# Recognition of a Pedobacter DNA repair protein by a minibinder

A lysine stands at the head of a largely hydrophobic helix in a DNA repair protein from Pedobacter sp. BAL39. Its side chain offers a partner both a charged tip and a nonpolar stem. Together with nearby strand and loop segments and part of a second helix, this helix forms the site for a 69-residue minibinder.

Target sequence: MNIGDKFYKIPEIKLMYNPRVKASDRPKVGNAKETYKIFIQDWNRHKIYLIEQFKILLIDKRMSVLGIVTIGSGGLDGVYVDPKMVFAPAIISGASAIVLAHNHPSGEVTPSPADIKLTNDLVTLGEILHVKVLDHLIVTRGHYFSFIDNQLIKY

Starting binder sequence: MSIEELFEEFAEYVRRNYSPEKAKVLIDAYRPVLVDAYVTEDEDGNELIVLEVEMPGGIEEVIVPRSLR

Predicted structure:
Amino acid sequence: MNIGDKFYKIPEIKLMYNPRVKASDRPKVGNAKETYKIFIQDWNRHKIYLIEQFKILLIDKRMSVLGIVTIGSGGLDGVYVDPKMVFAPAIISGASAIVLAHNHPSGEVTPSPADIKLTNDLVTLGEILHVKVLDHLIVTRGHYFSFIDNQLIKY
Amino acid sequence: MSIEELFEEFAEYVRRNYSPEKAKVLIDAYRPVLVDAYVTEDEDGNELIVLEVEMPGGIEEVIVPRSLR
Repeated sequence: MNIGDKFYKIPEIKLMYNPRVKASDRPKVGNAKETYKIFIQDWNRHKIYLIEQFKILLIDKRMSVLGIVTIGSGGLDGVYVDPKMVFAPAIISGASAIVLAHNHPSGEVTPSPADIKLTNDLVTLGEILHVKVLDHLIVTRGHYFSFIDNQLIKY
Repeated sequence: MSIEELFEEFAEYVRRNYSPEKAKVLIDAYRPVLVDAYVTEDEDGNELIVLEVEMPGGIEEVIVPRSLR
């Protein structure tokens, strides 16, 4: 139903530079390499070497990309990932799944113990909230580490 | 109407329209980062609540119907 038909309005979050696009025109993803390409296209080429950022890719039930949200960015207080800030955009956008990504400015893609713990906590919360965490990528401009491909997330 | 009063309307909307777990996430996530709130209308005159929230990537707008049932 078109929203201009005087019926109900749907909750939304404005995803910058991503106006609503027909479902048939949205990118689809099915593996880590495809999600990496979407993330790296969005990632600021200069900041990827300078600051840590944590982002999520919002995905619908058809595996189409709804948008990307930055959840954490380096600054005076450092980078902290608050689980509420991960899941609120997913819930309000109607996403059924998300992919997590972050960079290490050093270019190292090996996950830290903190990365692993955070990922496990988010997977558990995602099960409770019906927003599946499909993967976690640690990205550089030339390559990535996938938690799924390295058996650090098990479904 | 104050920013705080509009946020409480948003909170009531999400409690009615989401599971308790999801409503709690939405309320607890957006309350501390709320920087502004206002009412606007769509082209049919239906009122919408707009929250402006400070996300790490910049200000985002969260928009819900004011009278959706």

Every structure and binding effect described here is computed, not measured. Each mutant is made from the incumbent, the best design so far, and compared with it. Residues belong to the binder unless identified as the target's.

## 1. Lys22→Asp + Asp28→Ser + Gly57→Ser

On the binder's second helix, Lys22 lies against target Ile91 and Leu129, and Asp28 against target Lys84. Gly57, in a loop, grazes target Thr70. The mutant ranks far lower than the starting design and has no reliable docked position. Aspartate may be a poor replacement for lysine's long nonpolar stem, although the other substitutions could contribute.

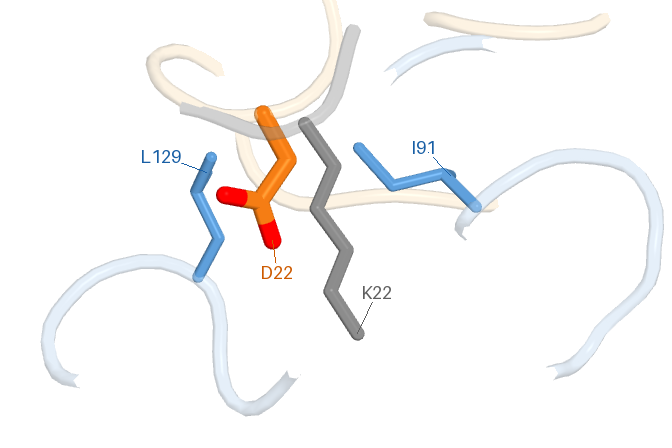
Lys22→Asp beside target Ile91 and Leu129, overlaid on the incumbent's pose, with the old side chain gray, the new one orange and target residues blue. Here and below, any dashes link polar atoms that lie close in one sampled model; the text goes by what most predictions agree on, which may be fewer bonds.

## 2. Tyr30→Arg + Pro65→Leu

Tyr30 in the second helix rests on target Ala88, and Pro65 in the third strand meets target Lys9. The pair is predicted to weaken binding greatly. No dependable complex emerges, perhaps because arginine brings charge to a nonpolar surface.

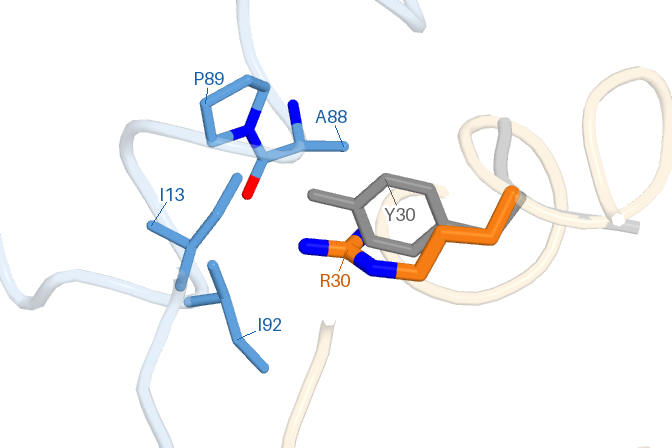
Tyr30→Arg, overlaid on the incumbent's pose, near target Ile13, Ala88, Pro89 and Ile92.

## 3. Asp28→Ala + Asn46→Gly

Asp28 contacts target Lys84, while Asn46 in the second strand brushes target Lys9. This mutant underperforms in silico. Ala28 still touches target Lys84, Gly46 has no lasting contact, and Tyr13 gains a hydrogen bond to the backbone of target Lys9. Losing a negative charge near lysine, or loosening a strand with glycine, may outweigh that gain.

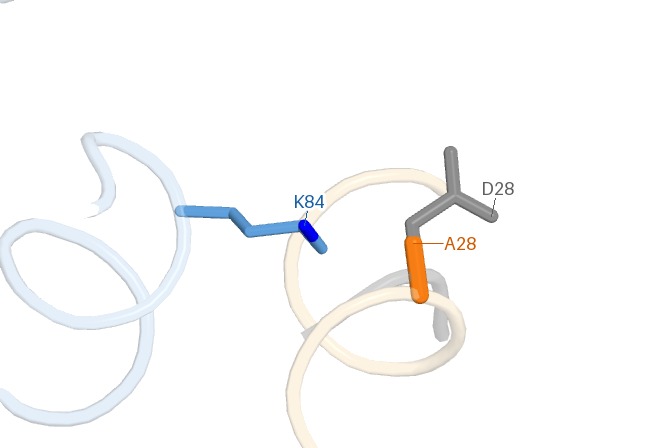
Asp28→Ala beside target Lys84.

## 4. Leu26→Phe + Leu68→Phe

Leu26, midway along the second helix, nestles among target Ala88, Ile91 and Ile92. Leu68, in the terminal loop, skims target Lys9. The result is a much poorer predicted binder whose placement is uncertain. A rigid ring may not fit the space that Leu26 fills.

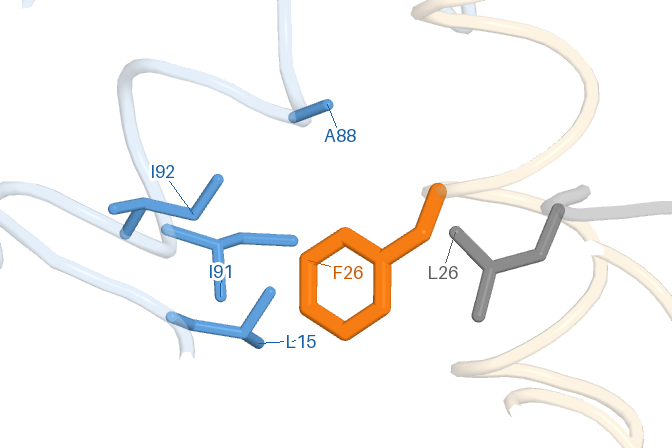
Leu26→Phe among target Leu15, Ala88, Ile91 and Ile92.

## 5. Glu21→Arg + Val62→Ala + Leu68→Ser

Val62 in the third strand presses on target Ile92. Helical Glu21 only just reaches target Leu129, as Leu68 does target Lys9. By the score, the mutant is far inferior, and it lacks a trustworthy pose. Trimming Val62 plausibly removes useful packing, but that effect is not isolated.

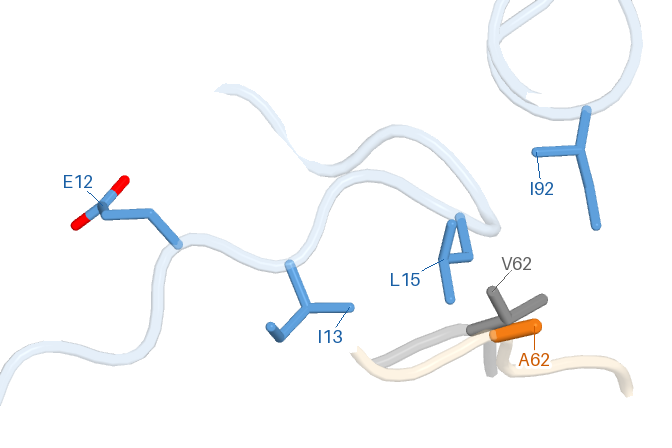
Val62→Ala near target Glu12, Ile13, Leu15 and Ile92.

## 6. Asp28→Glu + Ala29→Tyr

Both original residues sit on the second helix against target Lys84. Enlarging them is predicted to weaken binding sharply, leaving no credible docking arrangement. Since glutamate preserves the charge, crowding by tyrosine seems the likelier cause.

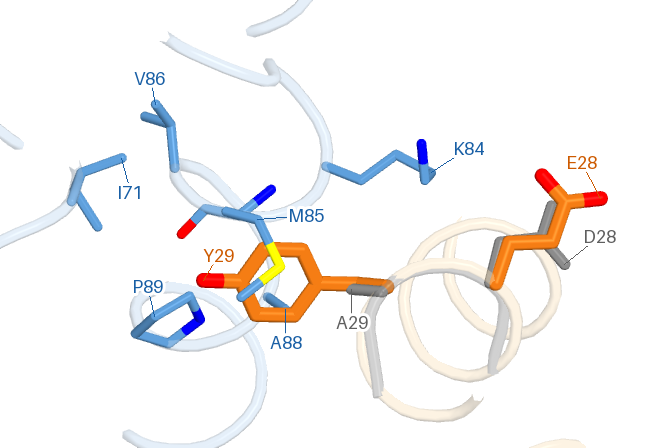
Asp28→Glu + Ala29→Tyr, overlaid on the incumbent's pose, near target Ile71, Lys84, Met85 and Ala88.

## 7. Pro56→Ala + Ser67→Glu

Pro56 lies in a loop against target Ile71 and Gly72, whereas Ser67, in the terminal loop, has no stable partner on the target. The mutant ranks higher and becomes the incumbent. Ala56 keeps both contacts and adds target Thr70, while Glu67 remains unengaged. Removing proline's backbone constraint may let the loop settle along the target strand, though an indirect contribution from Glu67 is possible.

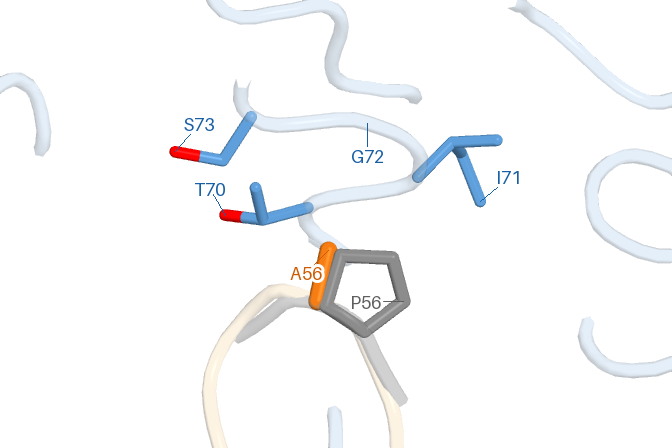
Pro56→Ala alongside target Thr70, Ile71, Gly72 and Ser73.

## 8. Tyr18→Phe + Ala29→Gly + Val33→Ile

Tyr18, in the loop before the second helix, leans on target Ile91. Ala29 meets target Lys84, and Val33, in the following loop, grazes target Met85. The combination underperforms badly in silico.

In a shifted pose, Phe18 reaches target Ile91 and Ile92, Ile33 lies against target Met85, and Tyr30 gains target Ile92. Gly29 only skims target Lys84 and Met85. The added contacts do not explain the decline, which may instead reflect glycine's poor helix propensity and the missing methyl group.

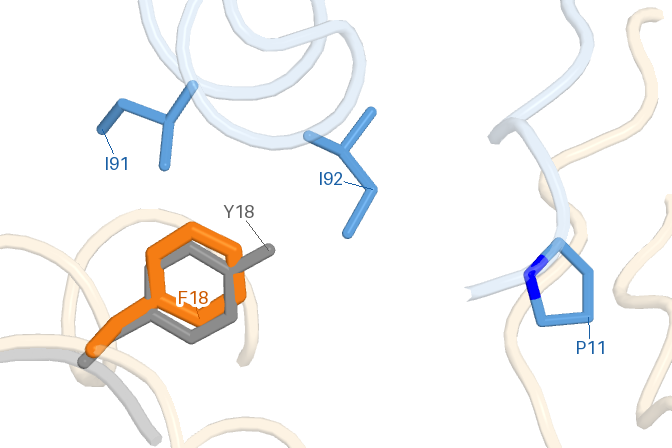
Tyr18→Phe near target Pro11, Ile91 and Ile92.

## 9. Tyr30→Phe + Glu41→Lys + Glu61→Asn

Tyr30 touches target Ala88, and Glu41 in the first strand has no consistent target contact. Glu61 in the third strand shares a backbone-to-backbone hydrogen bond with target Lys14. This mutant is a better predicted binder, so all three substitutions are carried forward.

The binder moves, and Phe30 now contacts target Ile92 as well as Ala88. Asn61 lacks the hydrogen bond and merely brushes target Met16, while Lys41 stays unengaged. A ring without a hydroxyl may suit the nonpolar patch better, but the credit cannot be assigned to one substitution.

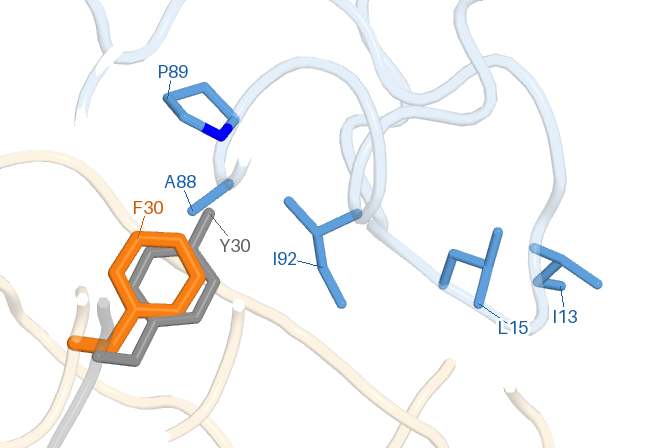
Tyr30→Phe among target Ile13, Leu15, Ala88, Pro89 and Ile92.

## 10. Phe10→Thr + Phe30→Met

Phe10 in the first helix lightly touches target Ile92, and Phe30 covers target Ala88 and Ile92. Replacing both rings gives a design far inferior by the score. Neither new residue holds a contact, and the altered pose separates Val25 from target Ala88 and Ala56 from target Ile71. One or both rings may help position the whole binding face.

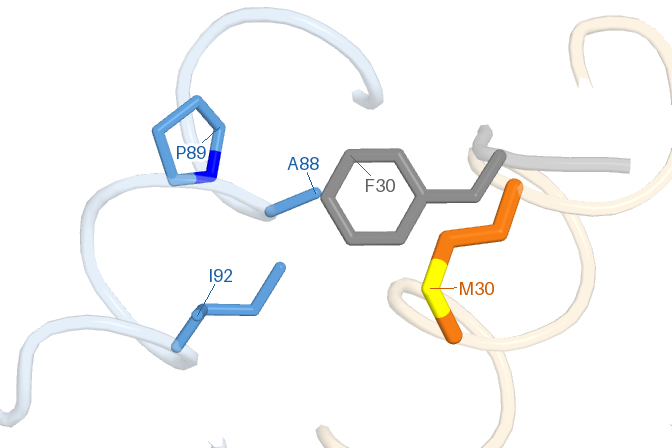
Phe30→Met near target Ala88, Pro89 and Ile92.

## 11. Leu26→Phe + Val33→Ser

Leu26 still sits among target Ala88, Ile91 and Ile92, and in this incumbent Val33 rests on target Met85. The mutant ranks far lower and cannot be placed with confidence. A second loss involving Phe26, with a different companion, supports a shape restriction there, although serine also removes nonpolar surface.

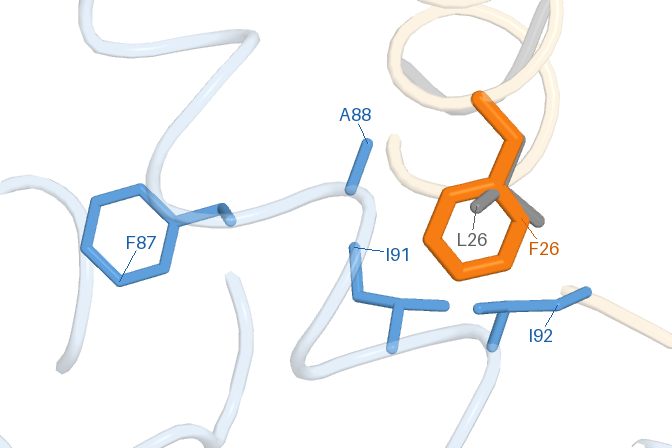
Leu26→Phe, overlaid on the incumbent's pose, beside target Phe87, Ala88, Ile91 and Ile92.

## 12. Val25→Ala + Asp28→Gln

From the second helix, Val25 spans target Phe87, Ala88, Ile91 and Leu129, while Asp28 adjoins target Lys84. Predicted binding weakens greatly, and the geometry of the complex is unresolved. Alanine probably underfills the space between the target helices. As in mutant 3, neutralizing position 28 may also carry a cost.

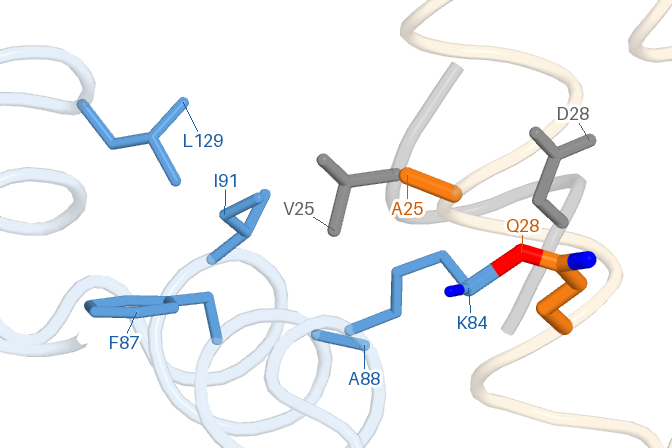
Val25→Ala + Asp28→Gln with target Lys84, Phe87, Ala88, Ile91 and Leu129.

## 13. Phe10→Tyr + Lys22→Asn

Phe10 makes glancing contact with target Ile92, and Lys22 stretches across target Ile91 and Leu129. The mutant is a far poorer predicted binder, without a settled orientation. Asparagine, like aspartate earlier, may lack the necessary nonpolar reach, and the hydroxyl of Tyr10 could be costly to bury.

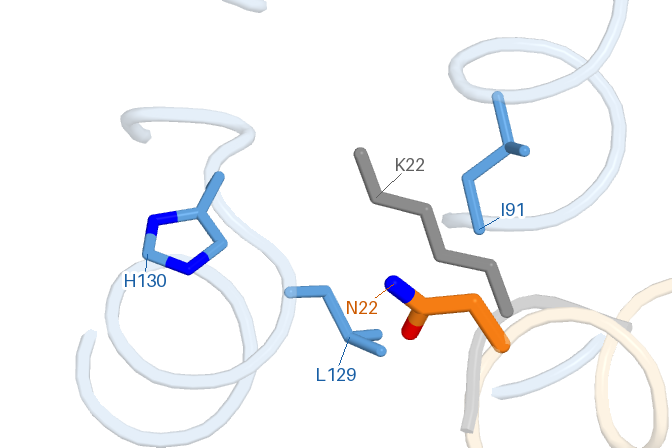
Lys22→Asn, overlaid on the incumbent's pose, near target Ile91, Leu129 and His130.

## 14. Leu26→Met + Ala29→Leu + Val64→Glu

Leu26 engages target Ala88, Ile91 and Ile92, Ala29 abuts target Lys84, and Val64 in the third strand grazes target Ile92. In silico, the mutant underperforms by a wide margin and yields no reliable complex. Altered shape at 26, bulk at 29 and charge beside the hydrophobic patch are all plausible causes.

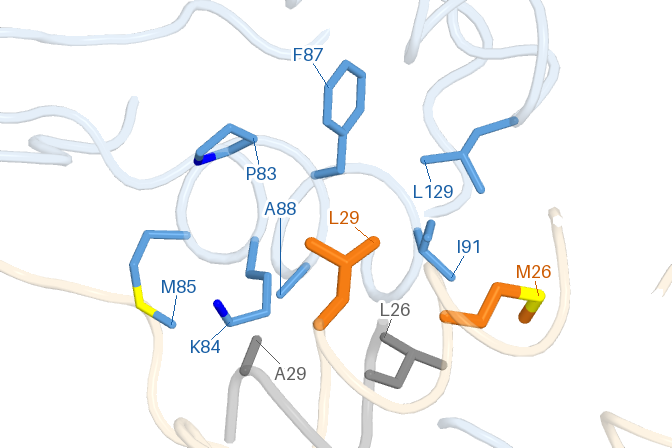
Leu26→Met + Ala29→Leu near target Lys84, Met85, Phe87, Ala88 and Ile91.

## 15. Tyr18→Gln + Lys22→Glu + Val62→Lys

Tyr18 and Lys22 share target Ile91, Lys22 also reaches target Leu129, and Val62 meets target Ile92. These substitutions are predicted to weaken binding severely. No convincing pose remains, probably because each brings polar atoms closer to aliphatic target side chains that cannot replace their hydrogen bonds to water.

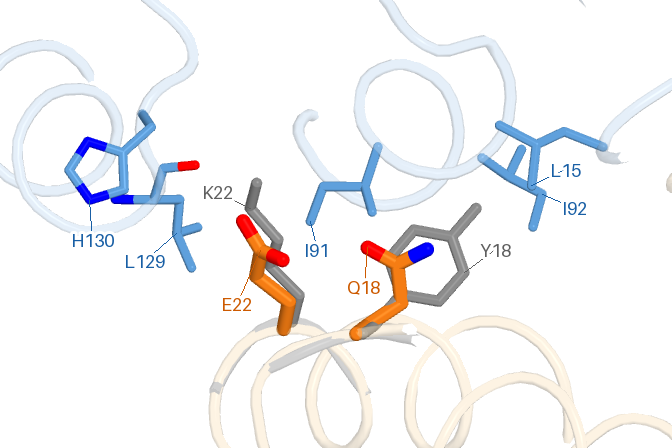
Tyr18→Gln + Lys22→Glu, overlaid on the incumbent's pose, near target Ile91, Ile92, Leu129 and His130.

## 16. Tyr18→Phe + Glu21→Leu

Tyr18 rests against target Ile91, and Glu21 scarcely reaches target Leu129. The mutant is superior by the score and replaces the incumbent.

Phe18 contacts target Ile91 and Ile92, and Leu21 settles onto target Leu129. The pose adjusts, parting Val25 from target Leu129 and Ile63 from target Met16. Both substitutions plausibly improve the match to a nonpolar surface. Phe18 also occurs in mutant 8, which suggests that the loss there arises from its companions or from the different background.

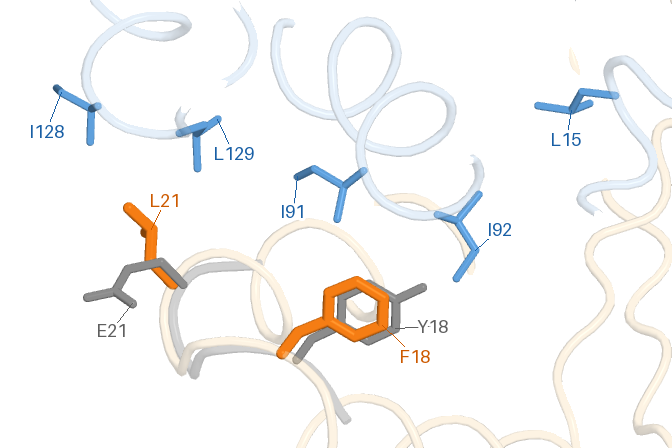
Tyr18→Phe + Glu21→Leu with target Leu15, Ile91, Ile92, Ile128 and Leu129.

## The resulting design and the target's preferences

Mutant 16 is the best design overall, ranking far higher than the start with a confidently predicted interface. It carries Tyr18→Phe + Glu21→Leu + Tyr30→Phe + Glu41→Lys + Pro56→Ala + Glu61→Asn + Ser67→Glu.

Final binder sequence: MSIEELFEEFAEYVRRNFSPLKAKVLIDAFRPVLVDAYVTKDEDGNELIVLEVEMAGGIENVIVPRELR

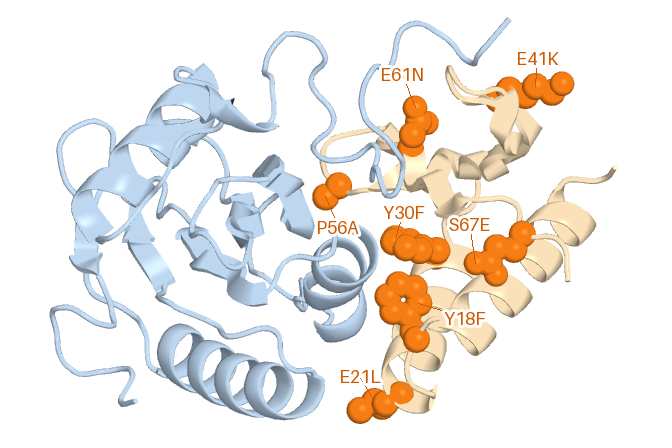
The whole final complex, with the target pale blue, the binder pale orange and side chains that differ from the start as orange spheres.

The predictions favor a close-fitting nonpolar cover over target Ala88, Ile91, Ile92 and Leu129. Because the substitutions come in groups, preferences at single positions remain inferences. The second helix carries most of the interface, with leucine at 21, a long stem such as lysine's at 22, branched aliphatic side chains at 25 and 26, and phenylalanine at 30. Phe10, Phe18, Val62 and Val64 close around target Ile92.

At the margins, the favored design keeps Asp28 and the small Ala29 beside target Lys84, Met55 on target Met85, and Ala56 along target Thr70 to Gly72. Glu60 forms a modelled salt bridge with target Lys14, which Ile63 also touches.

The predictions argue against a ring at 26, either bulk or glycine at 29, and loss of the acid at 28 or the ring at 30. They likewise disfavor shrinking Val25 or Val62, shortening Lys22, and placing polar or charged groups directly against the target's isoleucines.